# Mutating a minibinder against a Heliorestis ArsR regulator

The target was an ArsR-family transcriptional regulator from Heliorestis.

Target sequence: MKDQELLQILRAVADESRLKILRTLEKRELCNCEITDVFSLRQSTVSHHLKILAEAHLITVRKEGKWNYYQLNHSTLEQLGPSLLQYVSAQIEEKPLCTREC

Starting binder: SLEEEIKIINDPLDKLEKKIDKLPDSKESEKKKRKLRRMIKILRRLVKRIEKFDDPEIAIQILVVLTIVARFLLRRA

Modelled complex:
């Protein structure tokens, strides 16, 4: 996983509603109307969140007739742990400078 | 809280370790066990690194997603 893809994922999960959507999808796939009902959100707000999650490759969509069904992208989830560990391990931890002056 | 999120991810990781120990000894099972044990090690190391983050909000957000990963692995084991 490239660093830019990892950063996009981190930005996508930095939202309480998007985290709740991901937790709900952990149990089963959902259509956008089910997501709207569960979270009491406007359809446009749900579509915005789903677009962000899909662009980060955290979810995928399956079309069945007129309905869109969303599910977790397990390939991305399996890569996230190793990629994030590699990223944070590559950082050289330096001792913080004491900056108390103003 | 960050401490609560750490306790939450440790639950599926502990359960996954116990489940792996119960898998039968076969050629196919050994490959699965090695892959899962490596992933558990990665996730536990991540938890320790994330605990040191300056911003606990970011740490919590990451731990929530890693908990989803851990639970997925537990179901698939």
């Amino acid at each position: 996983m490239k660093d830019q893809e990892l950063l996009q994922i981190l930005r996508a999960v930095a939202d309480e509603s998007r985290l709740k959507i991901l937790r709900t999808l952990e149990k089963r796939e959902l259509c956008n109307c089910e997501i709207t009902d569960v979270f009491s959100l406007r359809q446009s707000t749900v579509s915005h969140h789903l677009k962000i999650l899909a662009e980060a490759h955290l979810i995928t969509v399956r079309k069945e007739g007129k309905w869109n069904y969303y599910q977790l992208n397990h390939s991305t989830l399996e890569q996230l742990g190793p990629s994030l560990l590699q990223y944070v391990s590559a950082q050289i931890e330096e001792k913080p400078l004491c900056t108390r002056e103003c | 809280s960050l401490e609560e999120e750490i306790k939450i991810i440790n639950d599926p990781l502990d359960k996954l370790e116990k489940k792996i120990d119960k898998l039968p000894d076969s050629k196919e099972s050994e490959k699965k066990k090695r892959k899962l044990r490596r992933m558990i090690k990665i996730l536990r190391r991540l938890v320790k690194r994330i605990e040191k983050f300056d911003d606990p909000e970011i740490a919590i957000q990451i731990l929530v997603v890693l908990t989803i990963v851990a639970r997925f692995l537990l179901r698939r084991a």

All structures here were predicted, and every binding outcome was computed from them rather than measured.

## Step 1: Leu46→Ile and Arg71→Lys

This pair was likely an improvement in predicted binding, and it became the parent. On binder helix 2, Ile46 kept leucine's contacts with target Gly81, Leu84 and Leu85. On helix 3, Lys71 still touched target Glu26 but lost arginine's salt bridge. Binder Ile50, Phe53 and Ile62 gained contacts with target Val88, Gln91 and Leu84, respectively, so better packing may have outweighed losses around target Ala14, Leu19 and Arg23.

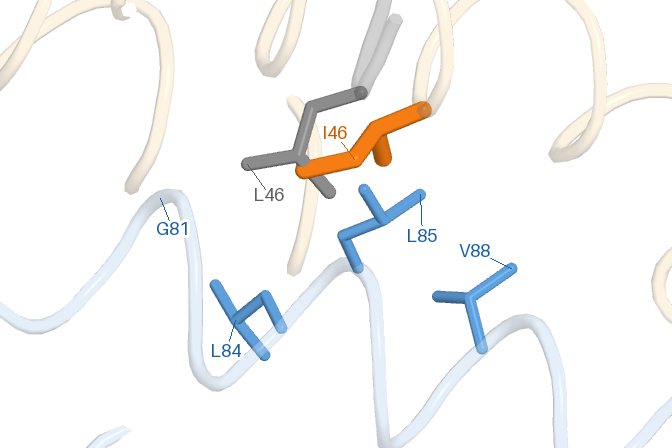
Leu46→Ile beside target Gly81, Leu84, Leu85 and Val88, with the old side chain gray, the new one orange and target residues blue. Dashes in these pictures mark polar contacts in a single prediction; only those that persist from model to model count as bonds in the text.

## Step 2: Met39→Tyr and Leu43→Ser

With these helix 2 mutations, the binder was predicted to bind more loosely than the parent. Met39 had rested on target Pro82, whereas tyrosine met Gly81 instead. Ser43 lost leucine's faint touch on target Gly81, as did neighboring Ile46 its firmer one. A rigid ring and a small polar residue may have fitted this patch poorly.

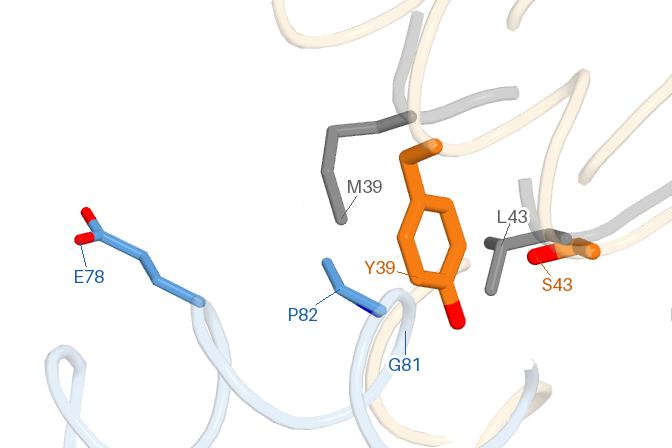
Met39→Tyr and Leu43→Ser near target Glu78, Gly81 and Pro82.

## Step 3: Met39→Lys and Leu66→Phe

These mutations seemed to hurt predicted binding badly. Met39 had contacted target Pro82, and Leu66, on helix 3, target Leu84. The variant could not be placed reliably, so any explanation is a guess: charge or extra bulk may have disrupted these nonpolar contacts.

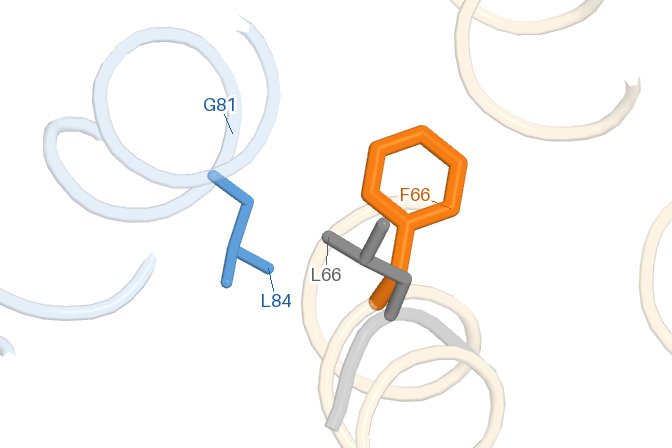
Leu66→Phe near target Gly81 and Leu84.

## Step 4: Arg49→Ala and Arg76→Met

Against the parent, this pair likely lost on predicted binding. Arg49, on helix 2, had grazed target Leu85, Val88, Ser89 and Ile92; alanine brushed only Val88 and Ile92. Met76, on helix 3, could not keep arginine's hydrogen bond to target His74. Either loss could have mattered.

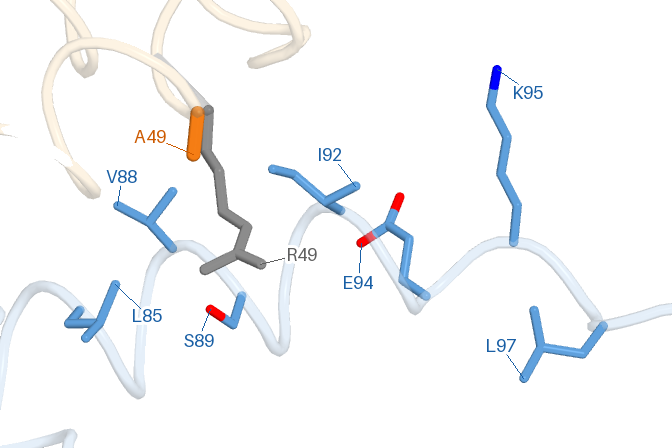
Arg49→Ala near target Leu85, Val88, Ser89 and Ile92.

## Step 5: Ile46→Val and Phe53→Leu

The predictions made this pair a likely wash, and the parent stayed. Val46 held target Leu84 and Leu85 but no longer reached Gly81. In the binder's loop, Phe53 had covered target Tyr87, Val88 and Gln91, while leucine kept only Val88. Smaller hydrophobic residues apparently preserved enough packing.

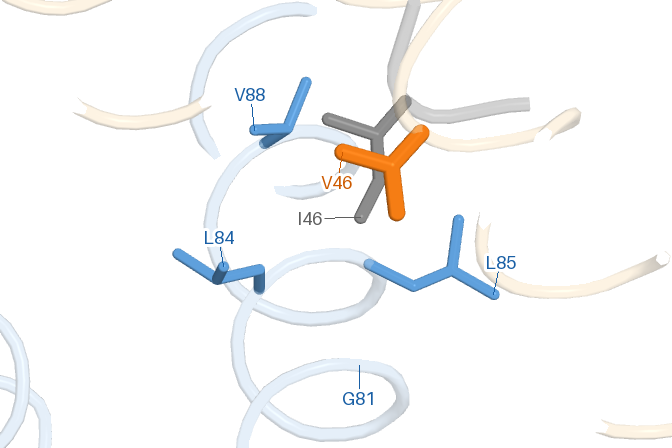
Ile46→Val beside target Gly81, Leu84, Leu85 and Val88.

## Step 6: Phe53→Trp and Arg75→Leu

The resulting design was modelled as a much looser binder than the parent. Trp53 touched the same target residues as phenylalanine, but binder Ile50 lost target Val88. On helix 3, Leu75 gave up arginine's contact with target Lys27 and only skimmed Glu26. Crowding by tryptophan or a greasy residue at a charged edge could explain it, though the contacts did not account for so large a drop.

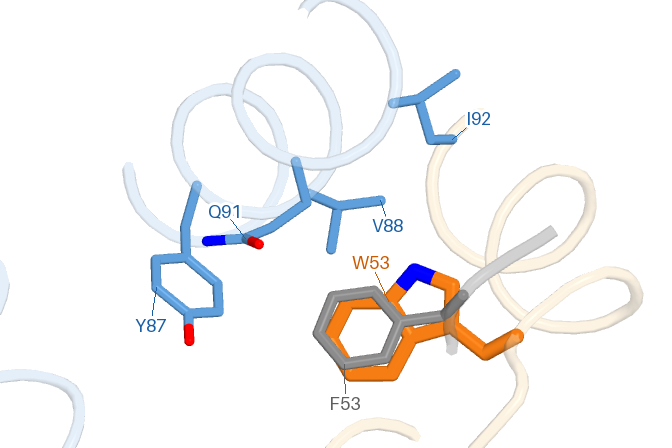
Phe53→Trp beside target Tyr87, Val88, Gln91 and Ile92.

## Step 7: Lys41→Arg and Phe72→Tyr

These mutations seemed not to matter for predicted binding and were not kept. Binder position 41, on helix 2, made no lasting target contact either way. On helix 3, Tyr72 lay against target His74 and Leu77 as phenylalanine had, suggesting room for a hydroxyl.

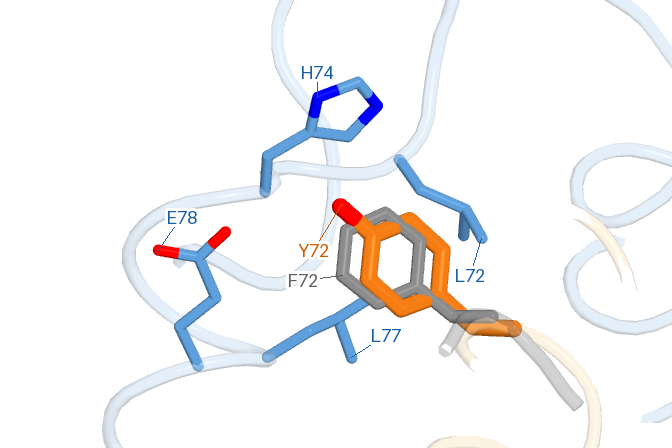
Phe72→Tyr among target Leu72, His74, Leu77 and Glu78.

## Step 8: Val64→Thr and Leu73→Met

This helix 3 pair likely beat the parent on predicted binding and replaced it. Thr64, shaped much like valine, kept the contact with target Leu19, and neither residue at binder position 73 engaged the target. The benefit may have been indirect: binder Leu66 gained target Leu80, Phe72 gained target Leu72, and Arg75 formed a salt bridge with target Glu26.

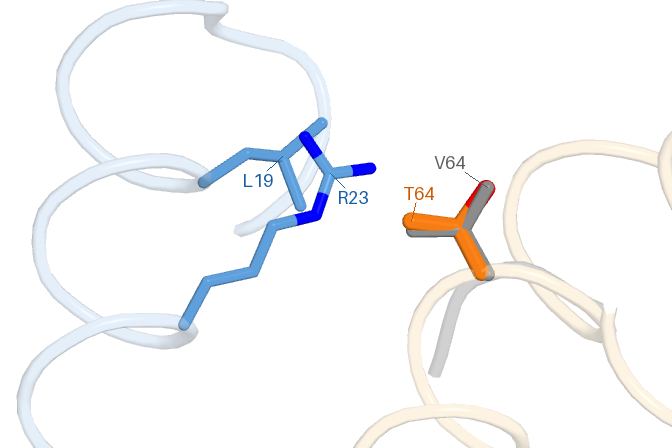
Val64→Thr near target Leu19 and Arg23.

## Step 9: Phe53→Tyr and Leu66→Phe

This was likely a major setback for predicted binding, with no reliable placement of the binder. In the parent, Phe53 had covered target Tyr87, Val88 and Gln91, and Leu66 had met target Leu80 and Leu84. Both variants carrying Phe66 lost a dependable pose, suggesting the ring was too bulky there, although it was never tested alone.

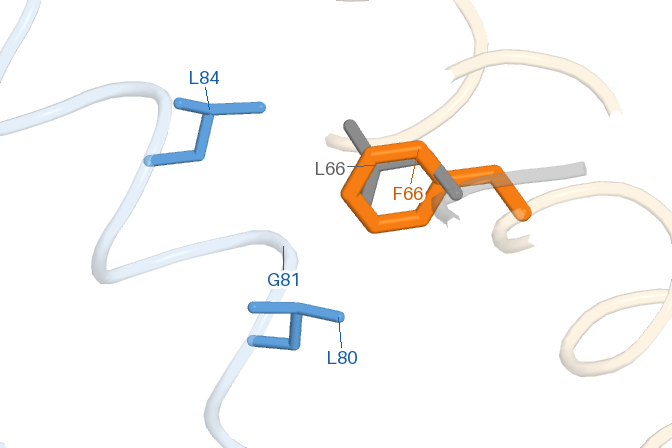
Leu66→Phe near target Leu80, Gly81 and Leu84.

## Step 10: Ile58→Val and Ile62→Asn

These helix 3 mutations gave a far looser predicted binder, whose position on the target was uncertain. Ile58 had only grazed target Leu10, while Ile62 had nestled against Leu10 and Leu84. Putting a polar amide between two leucines seems the likelier cause.

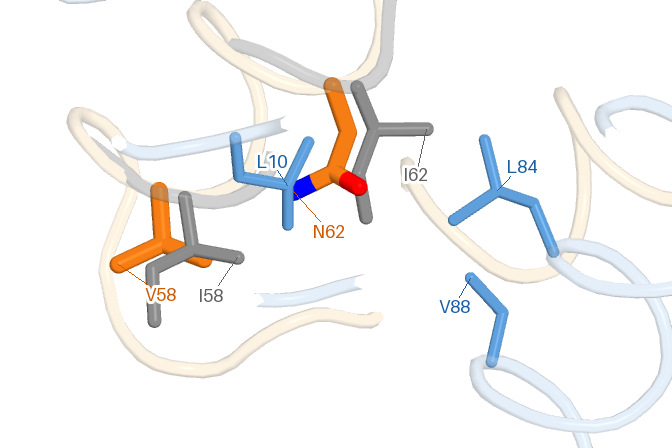
Ile58→Val and Ile62→Asn near target Leu10, Leu84 and Val88, with the variant laid onto the parent's pose.

## Step 11: Asp54→Pro and Gln61→Thr

This pair seemed to help predicted binding and became the parent. Asp54, in the loop, had made no steady contact, but proline reached target Gln91 and may have stiffened the loop. On helix 3, Gln61 had skimmed target Leu10, Val13 and Ala14, whereas threonine settled against Leu10, plausibly through its methyl group. Binder Arg49 lost its contacts with target Leu85 and Ser89.

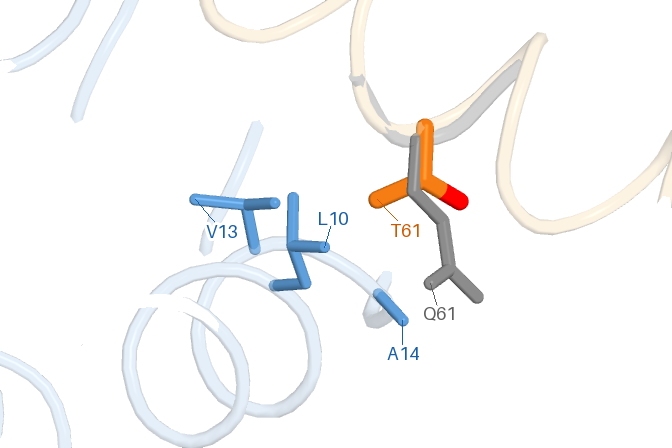
Gln61→Thr near target Leu10, Val13 and Ala14.

## Step 12: Met39→Gln and Thr64→Gln

Against the parent, these mutations likely tied on predicted binding and were dropped. Gln39 left target Pro82 and only brushed Glu78, suggesting methionine's contact was dispensable. Gln64 met target Leu19 as threonine had, so that position apparently tolerated a longer polar side chain.

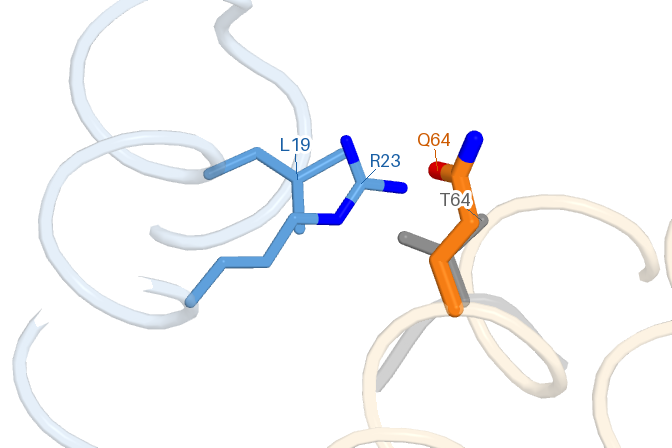
Thr64→Gln near target Leu19 and Arg23.

## Step 13: Lys27→Arg and Arg76→Asn

This pair was likely a wash in predicted binding, leaving the parent unchanged. Binder position 27, on helix 2, stayed clear of the target. Asn76 lost what was by then only a faint touch on target His74, so this parent apparently did not need arginine there.

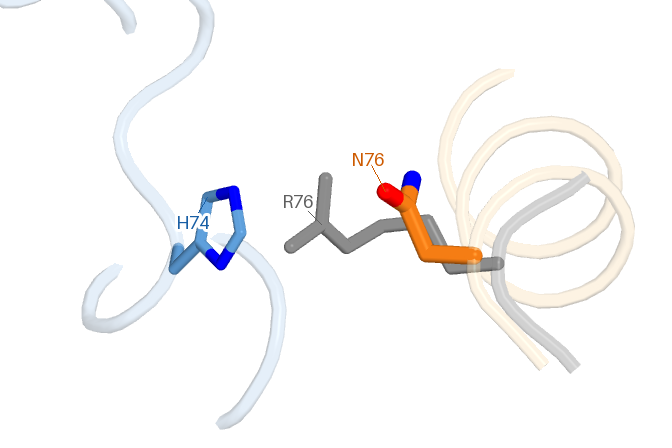
Arg76→Asn near target His74.

## Step 14: Glu5→Ala and Ile8→Arg

This variant was predicted to bind about as tightly as the parent and was not kept. Both positions lay on binder helix 1, with no steady target contact before or after. Binder Arg75 lost its salt bridge to target Glu26 at no evident cost.

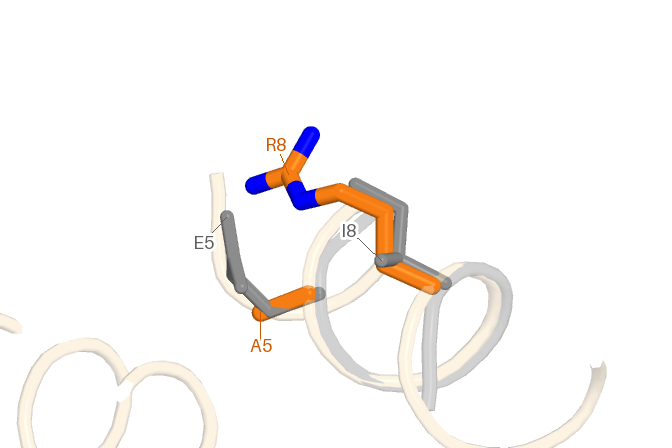
Glu5→Ala and Ile8→Arg, with no target residue close enough to be drawn.

## Step 15: Ile42→Ala and Phe72→Glu

These mutations seemed to hurt predicted binding severely. Ile42, on helix 2, had covered target Gly81, Pro82 and Leu85; alanine scarcely reached Leu85. Glu72 kept target His74 and Leu77, even hydrogen bonding to the histidine, but lost the ring's contacts with target Glu26 and Leu72. New hydrogen bonds apparently could not repay the hydrophobic packing lost across both sites.

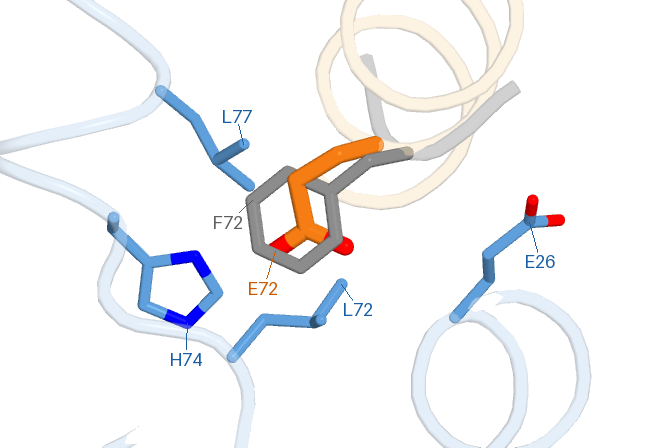
Phe72→Glu among target Glu26, Leu72, His74 and Leu77.

## Step 16: Phe72→Tyr and Arg75→Glu

This pair likely tied with the parent on predicted binding and was set aside. Tyr72 retained target Leu72 and Leu77 but lost Glu26 and His74. Glu75 still touched target Lys27, a plausible charge partner, but lost the salt bridge and backbone hydrogen bond to target Glu26. Binder Arg76 took over that hydrogen bond, perhaps compensating.

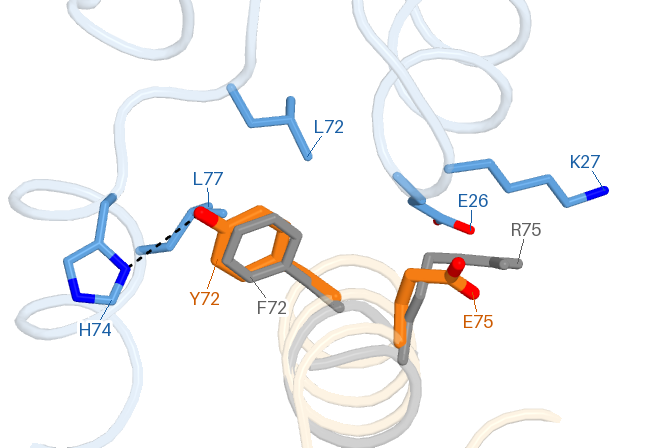
Phe72→Tyr and Arg75→Glu near target Glu26, Lys27, Leu72, His74 and Leu77.

## Step 17: Met39→Ile and Arg76→Glu

This was likely a setback for predicted binding. Ile39 lost target Pro82, and Glu76 lost the faint touch on target His74. Similar losses had been tolerated before, so they explained little. Branching at position 39 or negative charge at 76 may have shifted the binder, whose Leu66 also lost target Leu80.

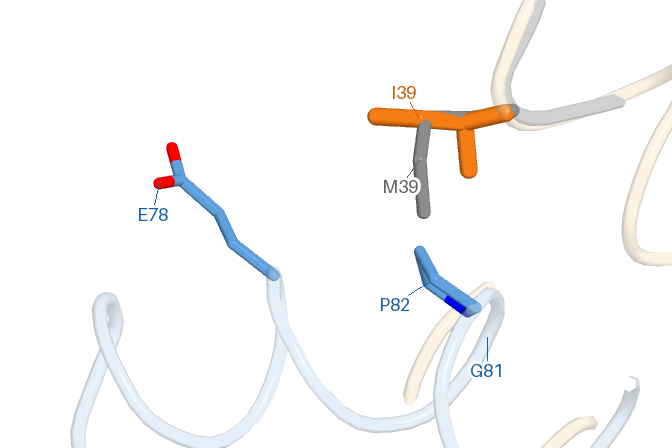
Met39→Ile near target Glu78, Gly81 and Pro82.

## What this target wants from a binder

The best design came from step 11 and carried Leu46→Ile, Asp54→Pro, Gln61→Thr, Val64→Thr, Arg71→Lys and Leu73→Met. It had a confidently modelled interface and was predicted to bind far better than the start.

Final binder: SLEEEIKIINDPLDKLEKKIDKLPDSKESEKKKRKLRRMIKILRRIVKRIEKFPDPEIAITILTVLTIVAKFMLRRA

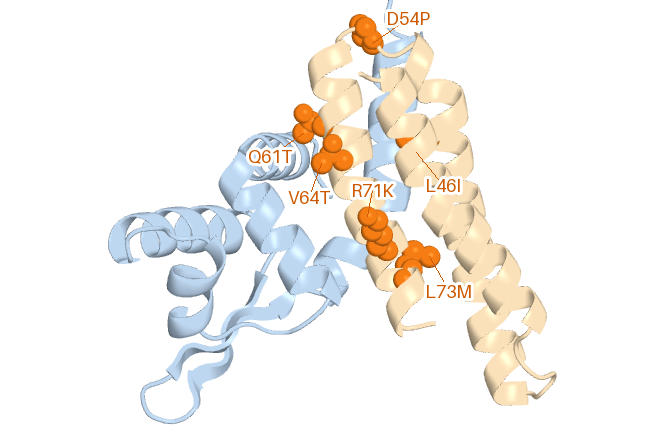
The final complex, with the target pale blue, the binder pale orange and side chains that differ from the start as orange spheres.

Mutations came in pairs, so single-position preferences are inferences. The predictions favored a largely hydrophobic face on binder helices 2 and 3: branched residues at 42 and 46 against target Gly81, Leu84 and Leu85, isoleucine at 62 against target Leu10 and Leu84, and leucine at 66 against target Leu80 and Leu84. They also favored phenylalanine or tyrosine at 72 against target Leu72 and Leu77, and phenylalanine or leucine at 53 against target Val88.

Around that core, the best design used Pro54 against target Gln91, Thr61 against target Leu10 and Thr64 against target Leu19. Either charge was tolerated at binder position 75, and no individual salt bridge looked essential.

The predictions argued most strongly against designs with larger side chains at binder positions 53 or 66, alanine at 42, asparagine at 62, glutamate at 72 or leucine at 75. At position 39, they favored methionine or glutamine over tyrosine, lysine or isoleucine.